# Nanobody substitutions at a haloacid dehalogenase interface

The starting design was a 126-residue nanobody (VHH) that sat against helices and neighbouring loops of a haloacid dehalogenase from Gammaproteobacteria. All structures and binding outcomes described here came from computation, and none was measured.

Target sequence: MRLIIFDIDGTLVSGASSEARFARFLWQQGALGLRQLAAFAWFTLRYLPRFGRHVMQKNKAYLSGHSERHIADLATRFVAEVLPEVLSPAVVERLRHHQQAGDRVVLLSGTPQFIADALAEALEVREAIGARCCTENGVFTAAPPRRHPYGPTKIDAAETLAAHAKLPLDEAVAFGDSINDAYLFRVVGEAIAVEPDRRLSREAVGAGWEIITGQASPMA

Starting binder: EVQLLESGGGEVQPGGSLRLSCAASGFTPSIKQMSWYRQAPGKQREWVSTITSGGRTKYAESVKGRFTISRDNAKNTLYLQMSSLRAEDTAVYYCAAFVLRSGPGVSPYDRLKEYWGQGTLVTVKP

Residues are numbered sequentially along each chain, without antibody numbering conventions.

In the binder's CDR3, L100 and L112 lay against target V187, P108 and Y109 covered target T153 and P152, and R111 paired with target D156 and E159. CDR1 and CDR2 met target D170 and E171, while binder Q33 and K58 hydrogen-bonded to the target's backbone. Framework residue W47 rested on target A207 and G208.

Each mutant was made from, and compared with, the working design, meaning the best so far.

## R56→N + Y109→H + L112→V

Binder R56 formed a salt bridge with target E171 but also lay against the like-charged R2. Binder Y109 touched target P152, and L112 touched target R186 and V187. The mutant was predicted to destabilize the complex and was dropped. It had no reliable pose from which to read new contacts. Loss of the salt bridge or of nonpolar packing could have been responsible.

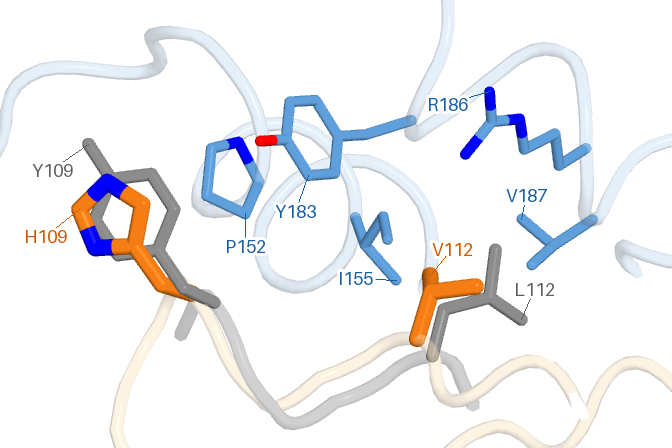
Binder L112→V and Y109→H near target P152, Y183, R186 and V187, with old side chains in gray, new ones in orange and target residues in blue. Here and below, any dashes link polar atoms that lie close in one sampled model; the description keeps to bonds found in a majority of the models.

## G55→A + L100→H + E114→Q

Binder G55 grazed target E171, L100 rested on target V187, and E114 had no consistent partner. Together, the substitutions were predicted to destabilize the complex severely, and the binder's placement became uncertain. A polar histidine ring may have been a poor neighbour for the target's valine, although a methyl group at position 55 could also have strained CDR2.

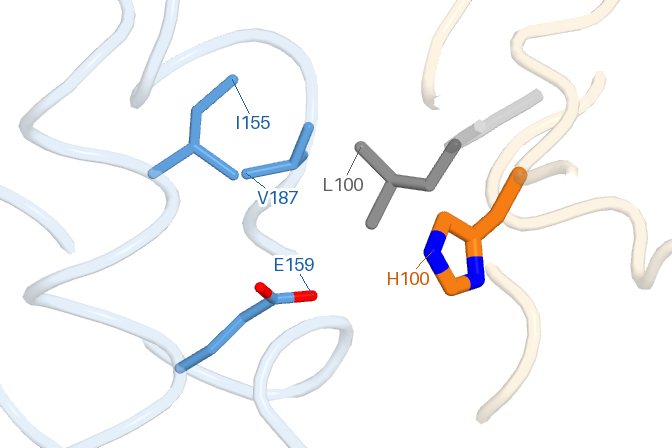
Binder L100→H, overlaid on the working design's pose, with target I155, E159 and V187.

## R56→S + L100→S + Y109→S

Serine replaced binder R56, beside target R2 and E171; L100, on target V187; and Y109, on target P152. The prediction was a much less stable complex, with no dependable pose. Shortening all these side chains probably removed too much contact surface, but the loss could not be assigned to any one of them.

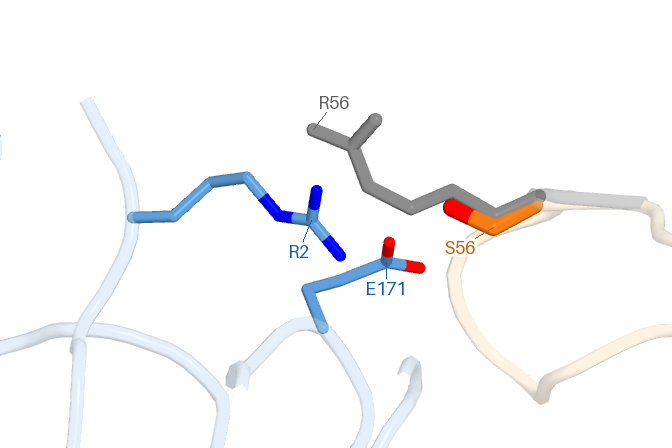
Binder R56→S, superimposed on the working design's pose, beside target R2 and E171.

## L112→Y

Binder L112 nestled against target R186 and V187. Tyrosine here was enough for a large predicted destabilization, and its contacts could not be established. Leucine's branched aliphatic side chain plausibly matched the valine and the hydrocarbon stem of the arginine better than a rigid ring with a polar tip did.

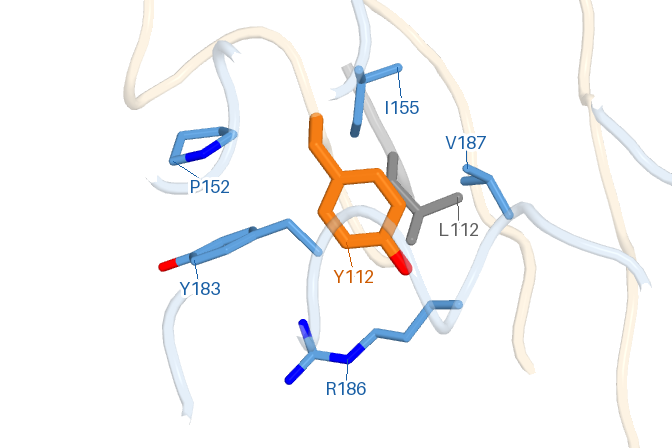
Binder L112→Y among target I155, Y183, R186 and V187.

## F98→Q + Y109→M + L112→W

Within CDR3, F98 brushed target R186, Y109 lay on target P152, and L112 met target R186 and V187. This combination was predicted to destabilize the complex and gave no clear pose. Tryptophan may have fitted poorly at position 112. However, the penalty was milder than with tyrosine alone, so either bulk was not the whole explanation or the other substitutions partly compensated.

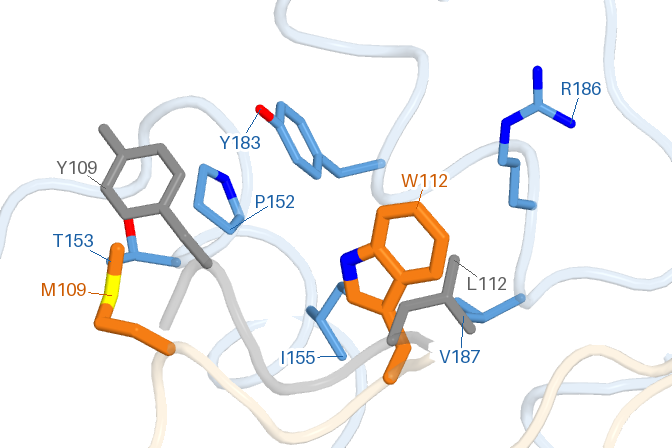
Binder L112→W and Y109→M, placed on the working design's pose, near target P152, Y183, R186 and V187.

## R111→H

Binder R111 made salt bridges to D156 and E159, about a turn apart on a target helix. With histidine, the complex was predicted to be far less stable, and the binding geometry was unresolved. Histidine is shorter than arginine and mostly uncharged at neutral pH, so it probably could not engage those carboxylates in the same way.

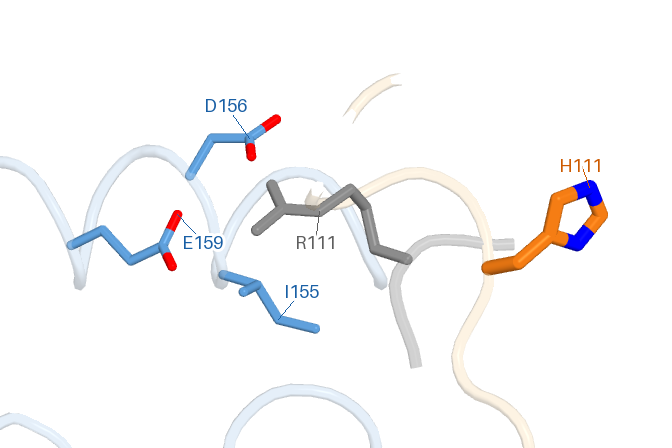
Binder R111→H, overlaid on the working design's pose, with target I155, D156 and E159.

## Q33→D

In CDR1, Q33 hydrogen-bonded to the backbone of target V188. Aspartate was predicted to destabilize the complex greatly, leaving no trustworthy contacts to inspect. It is shorter than glutamine and lacks the amide's hydrogen-bond donor, so it may have missed the backbone. Its negative charge may also have been unwelcome on a loop approaching the target's acidic residues.

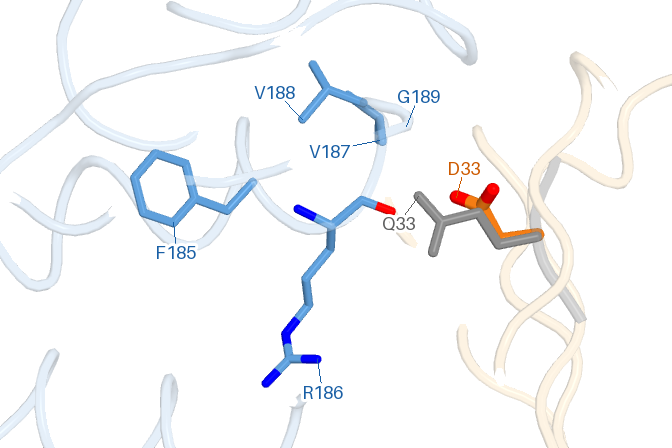
Binder Q33→D, superimposed on the working design's pose, alongside target F185 through G189.

## P108→Y + Y109→N + R111→S

Binder P108 and Y109 sat on target T153 and P152, and R111 paired with target D156 and E159. A large predicted destabilization followed, without a well-defined pose. Given the histidine result, losing the arginine was a likely contributor, though this mutant did not separate it from the other changes.

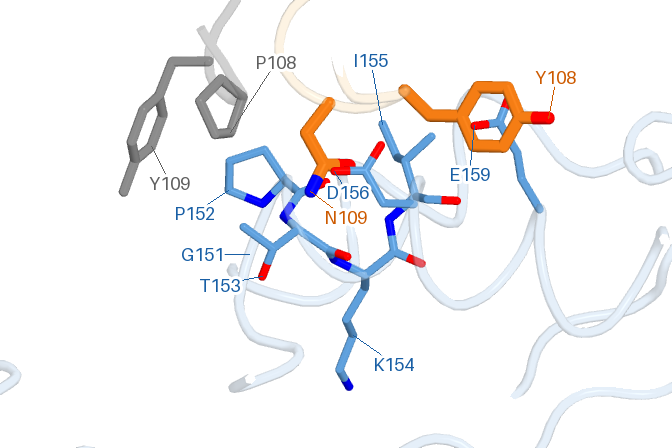
Binder P108→Y and Y109→N, placed on the working design's pose, near target P152, T153, D156 and E159.

## Y109→V

The side chain of binder Y109 leaned on target P152. Valine left predicted stability essentially unchanged, so the starting sequence remained the working design. V109 still packed against that proline, while the backbone hydrogen bond from binder G54 to target E171 disappeared. An aromatic ring appeared unnecessary at this position.

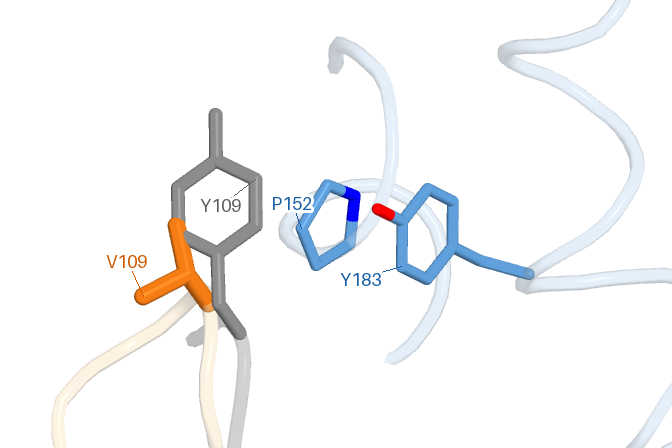
Binder Y109→V beside target P152 and Y183.

## R111→L

Leucine took the place of binder R111, the salt-bridge partner of target D156 and E159. It was predicted to destabilize the complex sharply, and the binder could not be placed reliably. Leucine offers nonpolar surface but nothing to pair with a carboxylate. Together with the histidine mutant, this suggested that the site depended on arginine's charge and reach.

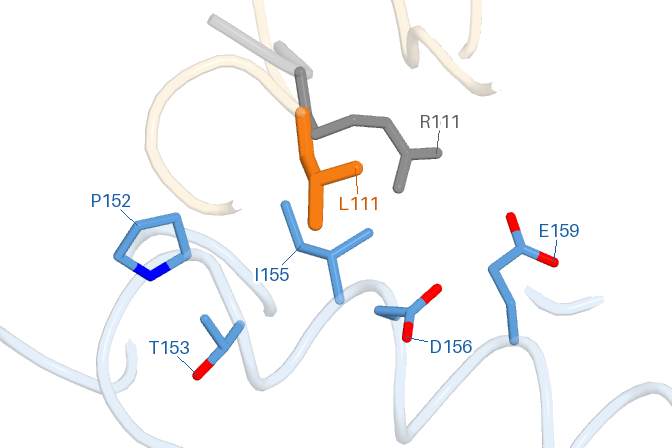
Binder R111→L with target I155, D156 and E159.

## Y109→S

Binder Y109, which covered target P152, was changed to serine alone. The substitution was predicted to stabilize the complex, and this mutant became the working design.

S109 only skimmed the proline, and contacts shifted elsewhere. Binder Q33 gained packing against target R186, framework Y37 hydrogen-bonded to the backbone of target G206, and binder W47 also reached G206. Binder T52 and G54 lost their hydrogen bonds to target E171. The smaller side chain may have let the nanobody settle differently, trading CDR2 contacts for framework contacts. The result also pointed to R56→S, L100→S or their combination with it as the trouble in the earlier triple-serine mutant.

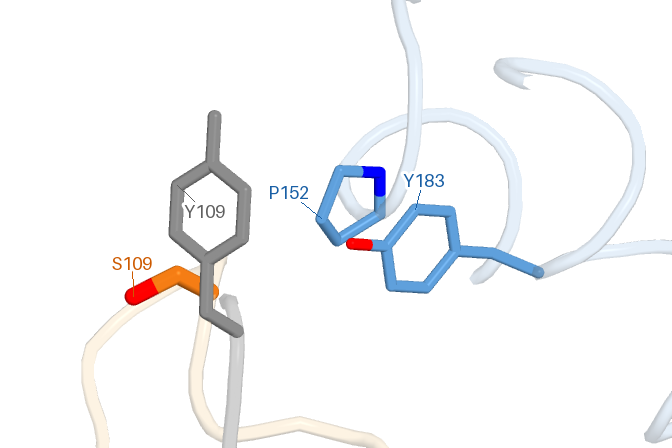
Binder Y109→S next to target P152 and Y183.

## L112→N

In the new working design, binder L112 lay against target Y183 and R186. Asparagine brought a steep fall in predicted stability and was not kept. No convincing pose emerged, but since asparagine is close to leucine in size, putting a polar amide into a nonpolar contact was the likely cost.

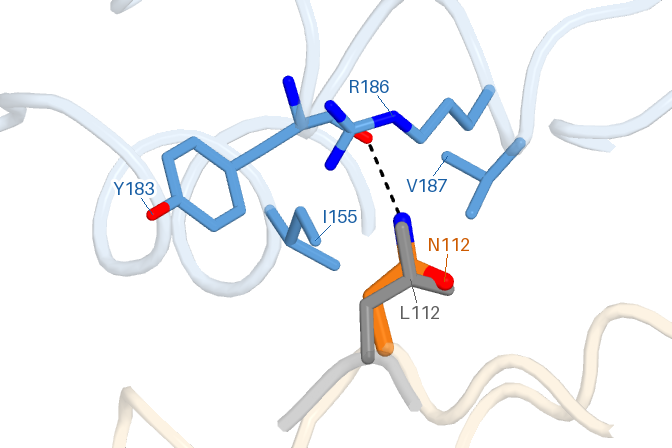
Binder L112→N among target I155, Y183, R186 and V187.

## K58→Y + F98→Y + P108→L

Binder K58 now made only glancing contact with target E190, while F98 pressed on target R186 and P108 on target T153. The mutant was predicted to destabilize the complex strongly and was set aside. With its pose uncertain, contacts offered no explanation. Possible causes included the loss of positive charge near the glutamate and a change in the shape of CDR3.

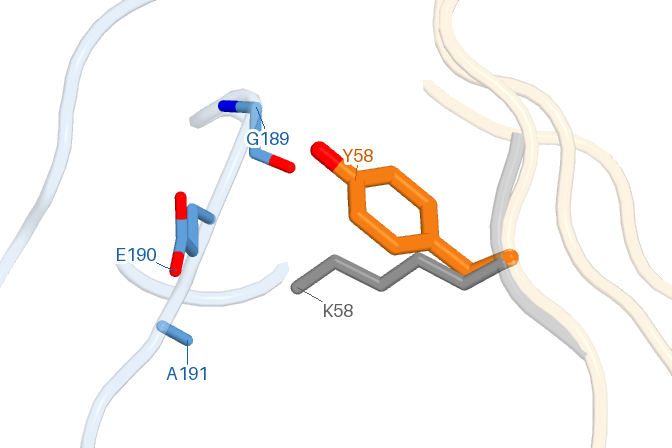
Binder K58→Y, overlaid on the working design's pose, with target G189, E190 and A191.

## S53→G

In CDR2, S53 hydrogen-bonded to target D170. Glycine was predicted to stabilize the complex by a large margin and joined S109 in the working design. G53 made only faint contact with the aspartate, and no new interaction accounted for the gain. Glycine permits backbone angles that are unfavorable for serine, so the loop may have relaxed enough to outweigh the lost bond.

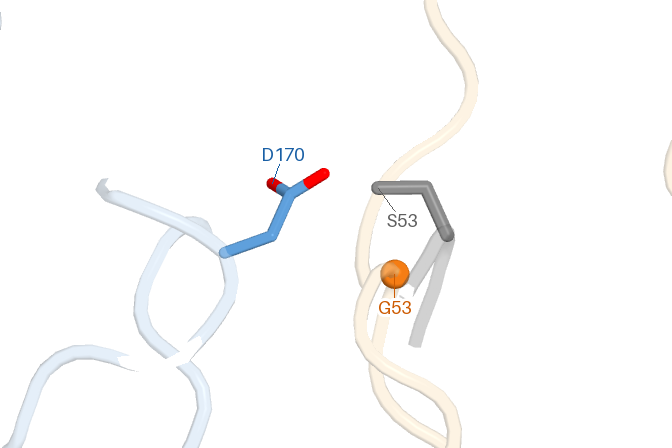
Binder S53→G beside target D170.

## P29→G + P108→R + S109→Y

Binder P29, in CDR1, had no persistent target contact, P108 rested on target T153, and S109 grazed target P152. These substitutions were together predicted to stabilize the complex, and all were carried forward.

G29 still had no steady partner, while R108 and the restored Y109 both lay against target T153. Arginine may have suited the acidic surroundings of target D156, although it formed no salt bridge, and glycine may have loosened CDR1. No substitution could be credited individually. Tyrosine now had a different partner than at the start, suggesting that the preference at position 109 depended on its neighbours.

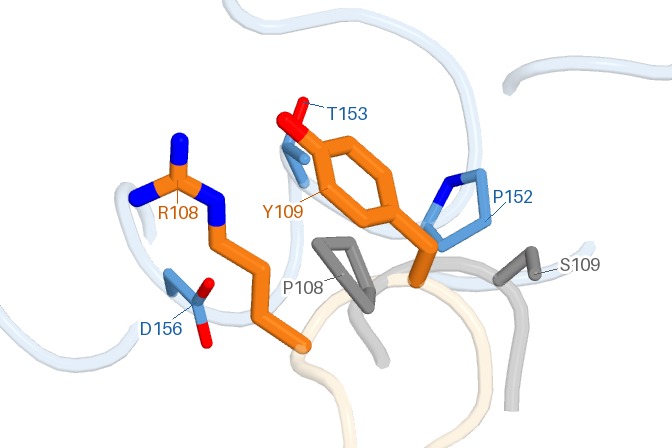
Binder P108→R and S109→Y near target P152, T153 and D156.

## The resulting design and the target's preferences

That mutant was the best design overall: EVQLLESGGGEVQPGGSLRLSCAASGFTGSIKQMSWYRQAPGKQREWVSTITGGGRTKYAESVKGRFTISRDNAKNTLYLQMSSLRAEDTAVYYCAAFVLRSGPGVSRYDRLKEYWGQGTLVTVKP

It differed from the start by P29→G + S53→G + P108→R. Its interface was modelled with confidence, and its complex was predicted to be far more stable than the starting one.

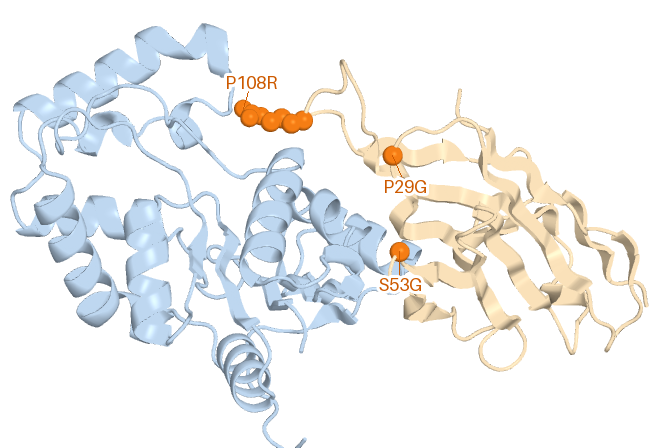
The whole final complex, with the target in pale blue, the binder in pale orange and the changes P29→G + S53→G + P108→R as orange spheres.

The predictions favored a long, positive side chain at binder position 111, where arginine paired with target D156 and E159. They favored leucine at 112, which finally packed against target I155, Y183 and R186, and glutamine over aspartate at 33, beside target R186 to V188. Substitutions to avoid were histidine or leucine at 111, tyrosine or asparagine at 112, and aspartate at 33. Nonpolar binder residues F98 and L100, on target R186 and I155, also looked worth keeping, though they were changed only in combinations. Framework Y37 and W47 met target G206 to G208, and binder K32 paired with target D170, but these were never varied.

Around that core, the predictions favored glycine over serine at binder position 53, even at the cost of a hydrogen bond. G29 and R108 were supported only as a set with Y109. Position 109 accepted tyrosine, valine or serine depending on context, making it the most forgiving of the contact positions tested.